Biochemist: The target is nicotinate-nucleotide adenylyltransferase from Bacteroidota: MIHQNPSKIFRVVVYGPESTGKTTLCQDLAAHYKTQWVPEFARLYLQKKWDKKREVCSIEDLPLIAKGQMELENQLITKANKILFCDTNILVTQIWSETHFDGYCDPIIKQTVDQVHYDFYLLTGIDVPWEQDDLRDRPNDRKNMFKYFHKNLISKDLKFKYIKGSREKRIKTAQTAIDSIFLLDAESERL

The starting antibody Fv, numbered sequentially along each chain, is: VH: QVQLQQPGAELVRPGASVKLSCKASGYNFTDRQINWFKQRPDQGLEWIGRIFGRIDFGHYNQKFKDKAILTVDRSSSTAYMQLSSLTSEDSAVYYCTRRFFDKDTAGGKFYWGQGTSVTVSS VL: DVVMTQTPLSLPVSLGDQASISCRSSQTLLSSFGMTDLHWYLQKPGQSPKLLIYKVRNRVSGVPDRFSGSGSGTDFTLKISRVEAEDLGVYFCSQTSIFRRTFGGGTKLEIK

Modelled complex:
């Protein structure tokens, strides 16, 4: 059972293909807004599995990764200051499952995707240079992955902003989009 | 039981287009991808691309990106592949396939359509 | 593009022999989270190809345990510990990334 705790904290997901600078953006935004960010649980989980067992990700790991990611989000949201930045979320896990297991996704993950709430998505572009880390997609495949990530946001009518450019431009674009949302919310509450 | 139904043959003229169908039954169509392969006589299989059932999204082998368009009709549980600007090089058997993961076995059944034989002749 | 090279192209065997088929990729097949999307198929005459092994070593349900896959990086092997008549046909290795599949040229397993 994977459960997102209720909260009034604004949840922003940094969302996109691997090697698109998600973690850096998450860290920079959390520092700017003086709040918490949720690191990607899958990276530590899978590295530990490899180190101990010399085994790669299997289909059974994904529900455990999803649960761990949500538990970390639930812990950190209690310490967040108005906004929580999430380095990936359950939808990213679903997309990863579908792309790696020919469309398959564990029912608990699919059910959780339908039940969770996130307020805004920052879709990271593929203009970040590809890095030679062992656990990432090959560079030629990133364009198609980006299109799939984008299509998922449109299909679910999720609110997002496309993030590209230098590290500085990315954080400015994200700040402008987020601040605009908070300005609109503040004015709505005055009415 | 899972079935992928394809028409047996298509005869087409050079330069024309053809739209091949793959009607799925026996499972929830939106839960799996449909893959398409080309096999010419005495040659190996060439992967053309895949179409996601949940999201109408075609993902193509670069060789075929200007040749094939993959679509789905969820209401009829049917995947389509349109081949354009046909030449003799396009004469082949075209298969749709679907993989089924059984969580209990960590592997799945793999279902193939019967294949559609496309013949391009003047 | 990733090129998949199989050896041998033809493998004559006697029933009961061990068979070993090699597959080499032009690039490493290691992907996200340490996954390696290397698969093995068997196509018997007049039939559709059937997936035998996915992700290097995982047998599809119903595939006999005399089939085993191994390897990493760019070098992969399919072994059949005791060849039976039903094992004859053309074997293909295949790689997928999240965006493409490429097949090897095939290895014909045939009786001497």

Structural biologist: All structures and binding changes here are computed, not measured, and reflect how a model rates each variant's interface.

Biochemist: The first mutant pairs H:D31W with H:D56N, where H: and L: mark the antibody's chains and unprefixed residues are the target's. H:D31, in CDR-H1, forms a salt bridge with K110, and the H:D56 backbone, in CDR-H2, hydrogen-bonds to K151. Does the antibody bind more or less avidly?

Structural biologist: Far less avidly, the model suggests, so the starting design remains our template. The mutant cannot be placed reliably. Tryptophan cannot replace the charge pairing with K110, a plausible cost, though either substitution could be responsible.

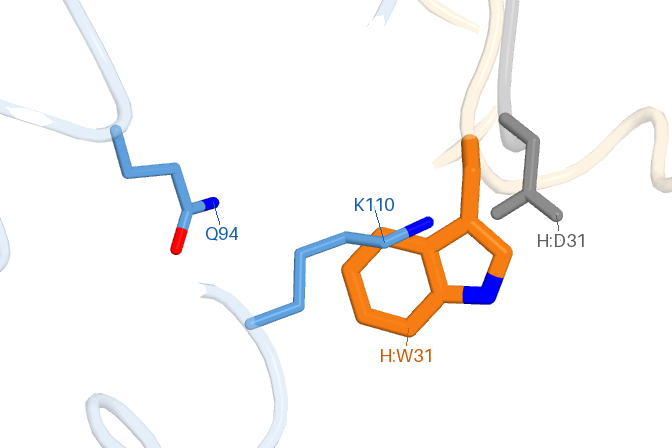
H:D31W is shown with Q94 and K110, the old side chain in gray, the new one in orange and target residues in blue. Here and below, any dashes link polar atoms that lie close in one sampled model; the text follows the consensus of the predictions, so the two can differ.

Biochemist: In CDR-L1, L:S32 grazes L135 and R136, and L:M35 grazes V56. Does making L:S32R and L:M35G help or hurt?

Structural biologist: It helps predicted binding, and this becomes the template. L:R32 forms a salt bridge with E18, while L:G35 stays marginally in touch with V56. The long, positive arginine may reach what serine cannot, but the substitutions' contributions aren't separable.

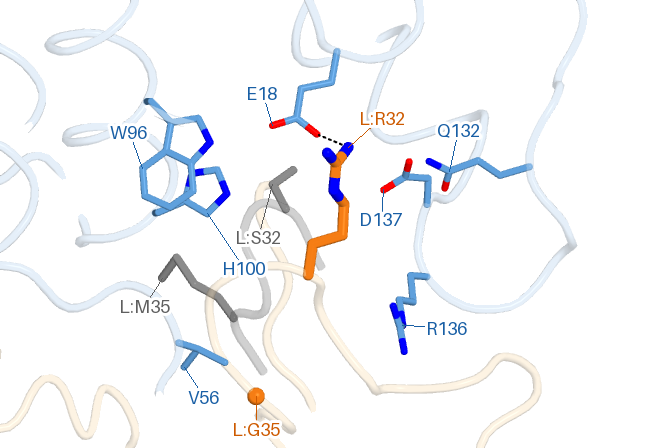
L:S32R and L:M35G are shown with target residues including E18, V56 and R136.

Biochemist: H:D56 now only brushes K151, while H:R99, in CDR-H3, lies against D102 and hydrogen-bonds to it through the backbone. Describe the change in predicted affinity from H:D56Y with H:R99H.

Structural biologist: Predicted affinity holds steady, and the template stays. The tyrosine hardly engages K151, and the histidine still rests against D102. H:K103 gains a salt bridge with D106 while H:Q33 loses hydrogen bonds, so the changes may cancel.

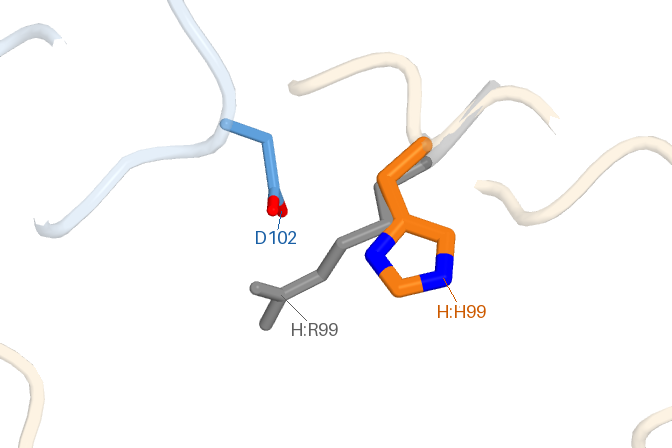
H:R99H is shown with D102.

Biochemist: H:R32 leans on Y104, L:F33 on C57 and W96, and L:I98, in CDR-L3, on T99, H100 and M145. If we make H:R32Q, L:F33K and L:I98V, do we lose affinity?

Structural biologist: Yes, predicted affinity falls, so none is kept. No dependable pose emerges. Disturbing three packing residues at once may be too much, but I can't single one out.

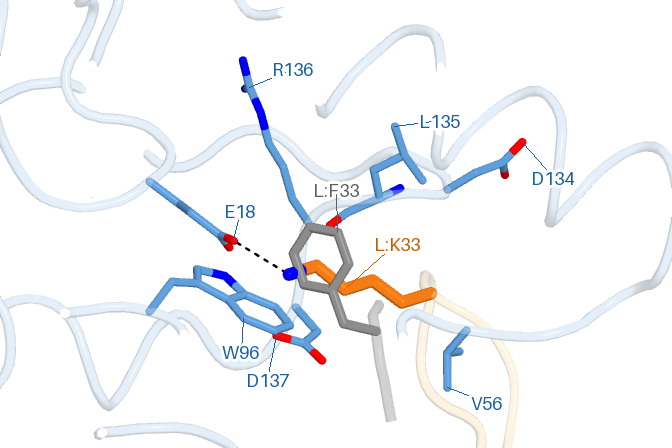
L:F33K is shown with target residues including V56, W96 and L135.

Biochemist: H:Q33 hydrogen-bonds to the E98 backbone, shares a backbone-to-backbone bond with D102, and presses against D102 and G103. After H:Q33A alone, is binding more or less avid?

Structural biologist: Much more avid, by prediction, making this the new template. Alanine gives up the E98 bond but keeps the backbone bond to D102, which needs no particular side chain. H:R50 now bonds to the T99 backbone, and H:F52 meets G103. I infer that a small residue lets its neighbors settle closer, outweighing the lost bond.

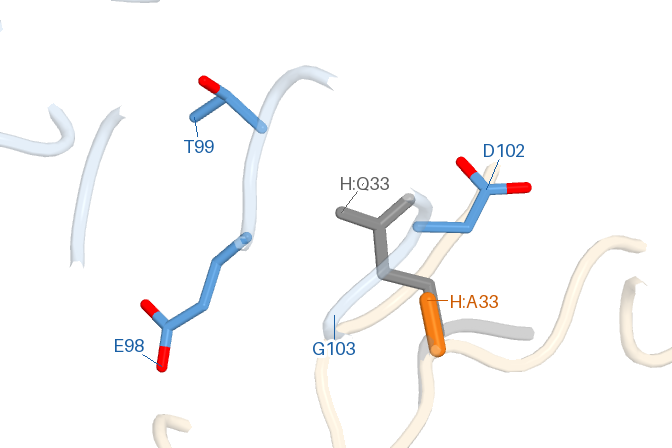
H:Q33A is shown with E98, T99, D102 and G103.

Biochemist: Next come H:R32G, L:G34D and L:F99W. H:R32 rests on Y104, L:G34 skims V56, and L:F99 covers D141, N144 and M145. Help or hurt?

Structural biologist: They help in the model, and all three enter the template. L:W99 keeps those contacts, adds T99 and hydrogen-bonds to the D141 backbone. H:G32 and L:D34 make only glancing contacts, and H:F101 takes over Y104. Tryptophan's larger ring and hydrogen-bond donor offer an explanation, though it isn't tested alone.

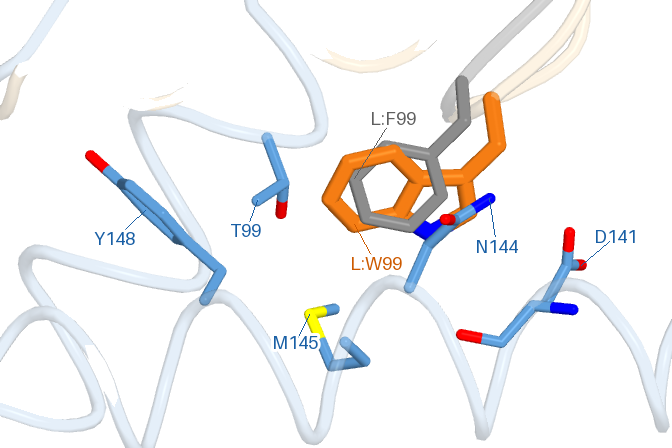
L:F99W is shown with T99, D141, N144, M145 and Y148.

Biochemist: H:I55 nestles against Y148, K151 and N152 on a target helix, and H:K103 lies against E60. What happens to predicted affinity with H:I55L and H:K103R?

Structural biologist: It stays about level, so neither is adopted. Leucine keeps the same partners and adds a backbone hydrogen bond to K151, while arginine only skirts E60. Leucine's similar size and hydrophobicity probably make it an adequate substitute.

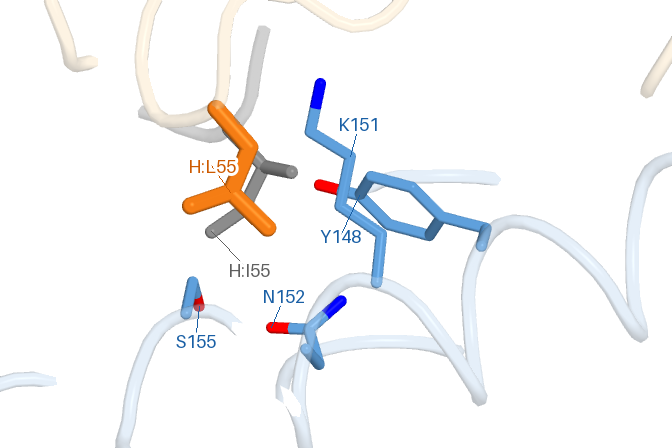
H:I55L is shown with Y148, K151, N152 and S155.

Biochemist: If we make only H:K103R, replacing that lysine beside E60, do we lose affinity?

Structural biologist: No, predicted affinity is kept, and so is the template. Contact with E60 again fades, apparently at little cost. This also suggests that H:I55L is neutral in its own right.

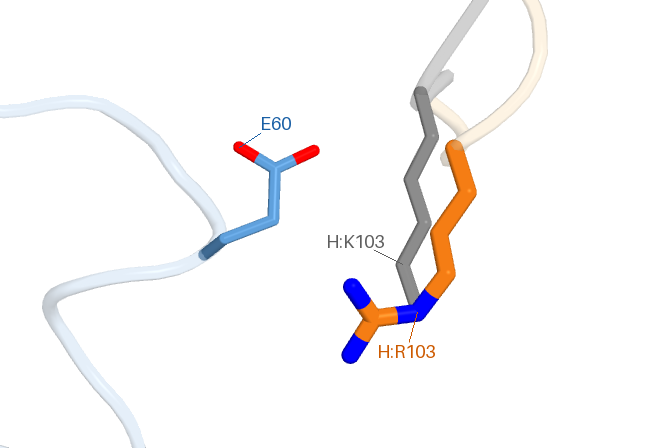
H:K103R is shown with E60.

Biochemist: In this template H:R99 lies against D102 and forms a salt bridge with it, while L:F33 just brushes V56 and C57. After H:R99S and L:F33R, is binding more or less avid?

Structural biologist: Apparently neither; modelled binding looks unchanged, and we keep the template. Both the serine and H:N35 hydrogen-bond to D102, while L:R33 pairs with E18 and touches L135. These gains may compensate for the lost salt bridge.

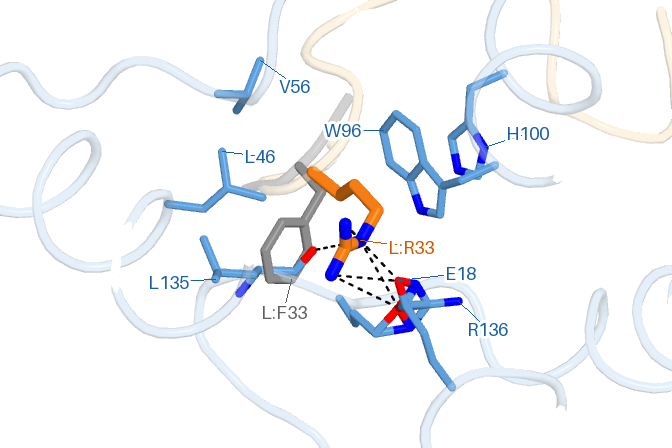
L:F33R is shown with target residues including E18, V56 and L135.

Biochemist: In CDR-H3, H:F101 sits against the target's I59, F101 and Y104, H:D102 grazes I59, and H:K103 meets E60. Do H:F101Y, H:D102T and H:K103R help or hurt?

Structural biologist: Neither, according to the prediction, so they are set aside. Tyrosine retains all of phenylalanine's partners, while the threonine and arginine make no lasting contact. The aromatic ring is probably what counts in this hydrophobic patch.

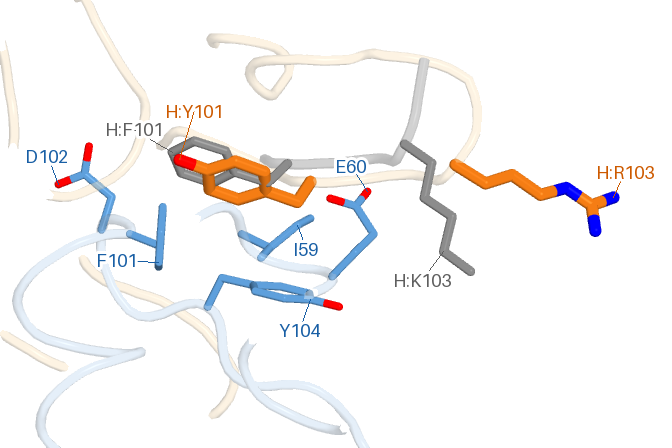
H:F101Y and H:K103R are shown with the target's I59, E60, F101, D102 and Y104.

Biochemist: L:S31 lightly touches V56 and L135. Describe the predicted effect of L:S31G on affinity.

Structural biologist: Predicted affinity holds, and the template is unchanged. Glycine still skims V56, and the serine side chain seems dispensable. Elsewhere, D102 trades its salt bridge with H:R99 for a hydrogen bond with H:N35.

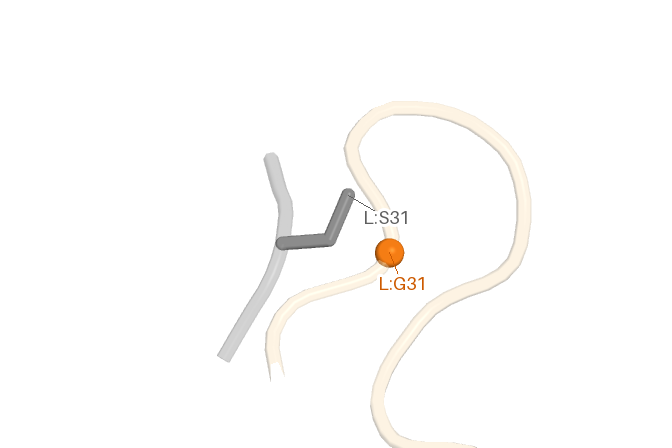
L:S31G is shown with the old binder laid onto the new pose and no target residue close enough to draw.

Biochemist: H:R54 forms a salt bridge with E98, hydrogen-bonds to N152 and contacts Q94, though it sits near the like-charged K156. L:T28 has no stable partner, and L:W99 spans T99, D141, N144 and M145. If we make H:R54Y, L:T28K and L:W99T, do we lose affinity?

Structural biologist: Yes, the model predicts a drop, and the template stands. Tyrosine merely rests against E98, and the lysine finds no partner. Threonine hydrogen-bonds to D141 and touches N144 and M145, but misses T99. Losing the charge pair, the large ring or both could explain it.

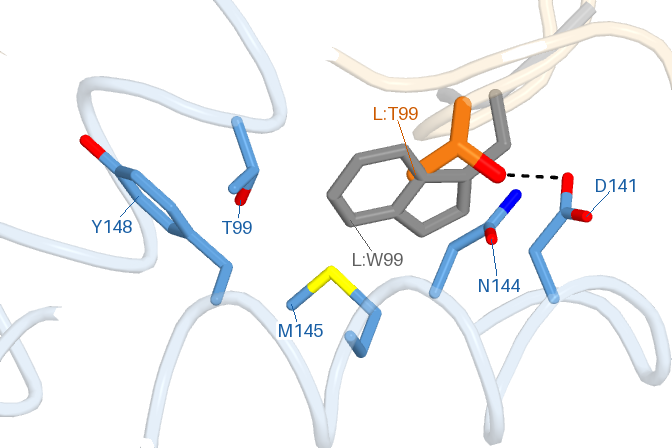
L:W99T is shown with T99, D141, N144, M145 and Y148.

Biochemist: H:F52 is tucked among E98, T99, G103 and Y148. L:F33 brushes V56 and C57, and L:W99 has its patch around D141. After H:F52T, L:F33L and L:W99N, is binding more or less avid?

Structural biologist: Far less avid, the prediction says, so we discard them. Threonine scarcely reaches Y148, asparagine keeps only D141, and D102 loses its salt bridges to H:R50 and H:R99. Leucine gains L46, W96 and a backbone bond with C57. Removing two well-packed aromatics likely outweighs that gain.

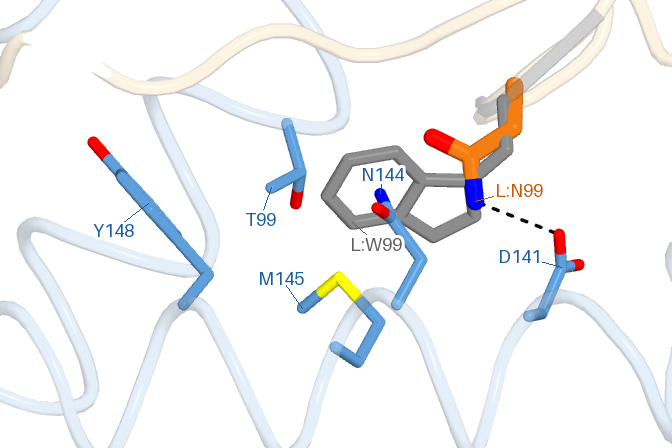
L:W99N is shown with T99, D141, N144, M145 and Y148.

Biochemist: Now take H:R54Y with L:T28S, replacing the arginine that holds E98 and N152 and a threonine with no lasting contact. Help or hurt?

Structural biologist: It hurts predicted binding, so the template stays. Tyrosine hydrogen-bonds to E98 and N152, while serine has no steady partner. With L:W99 intact and L:28 making no contact, H:R54Y is the likely cause. Neutral hydrogen bonds seem a poor replacement for the salt bridge, even with the charge near K156 removed.

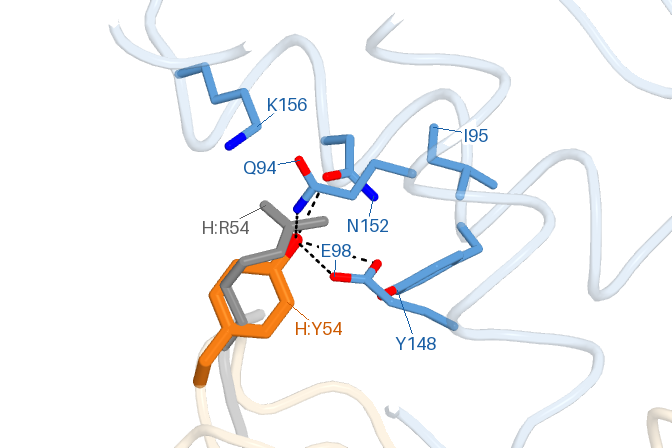
H:R54Y is shown with target residues including Q94, E98, N152 and K156.

Biochemist: H:A33 has its backbone bond with D102, H:I55 contacts Y148, K151 and N152, and L:G35 grazes V56. How does predicted affinity respond to H:A33F, H:I55V and L:G35R?

Structural biologist: It falls sharply, and none is carried forward. Phenylalanine keeps the backbone bond and presses on D102 and G103, valine retains only Y148, and arginine meets the target's F101. H:F52 loses T99, and H:R99 loses its salt bridge. Renewed bulk at H:33 may displace its neighbors, though the other substitutions could share the blame.

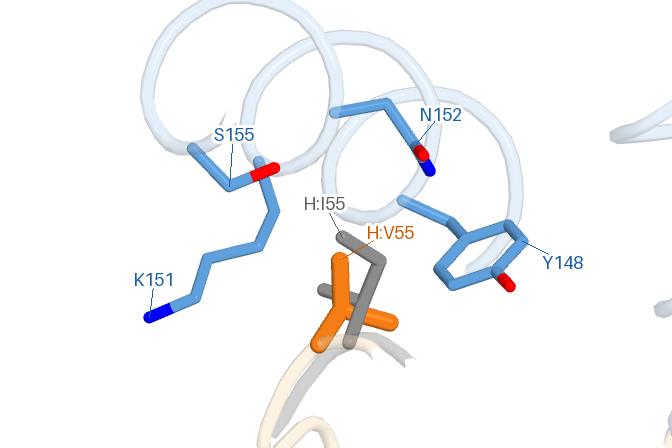
H:I55V is shown with Y148, K151, N152 and S155.

Biochemist: Which design comes out best overall?

Structural biologist: The template carrying H:R32G, H:Q33A, L:S32R, L:G34D, L:M35G and L:F99W. Its interface is confidently modelled, with predicted binding far better than at the start. L:R32 now hydrogen-bonds to Q47 and lies against W50 instead of pairing with E18.

Its sequence is: VH: QVQLQQPGAELVRPGASVKLSCKASGYNFTDGAINWFKQRPDQGLEWIGRIFGRIDFGHYNQKFKDKAILTVDRSSSTAYMQLSSLTSEDSAVYYCTRRFFDKDTAGGKFYWGQGTSVTVSS VL: DVVMTQTPLSLPVSLGDQASISCRSSQTLLSRFDGTDLHWYLQKPGQSPKLLIYKVRNRVSGVPDRFSGSGSGTDFTLKISRVEAEDLGVYFCSQTSIWRRTFGGGTKLEIK

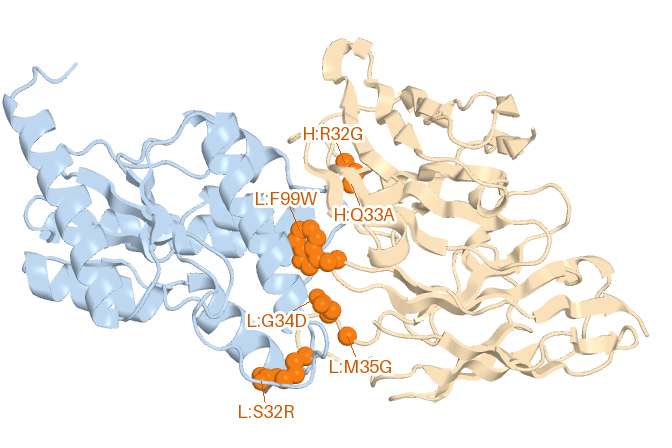
The final complex is shown with the target in pale blue, the binder in pale orange and side chains that differ from the start as orange spheres.

Biochemist: What does this target want from a binder?

Structural biologist: The predictions favor a small residue at H:33, backbone-bonded to D102; alanine there is the only improvement traced to one substitution. Around it, they favor aromatics: H:F52 between T99 and Y148, phenylalanine or tyrosine at H:101 against I59, F101 and Y104, and L:W99 by D141 and M145. Isoleucine or leucine suits H:55.

They also favor complementary charges, with H:R54 facing E98 and H:D31 facing K110. H:R50, H:R99 and L:R101 surround D102, although H:R99 appears replaceable, and L:S31 and H:K103 tolerate the changes tried.

The predictions argue against bulk at H:33, shrinking H:F52 or L:W99, and neutralizing H:R54 or H:D31, though these warnings rest largely on mutants with several substitutions.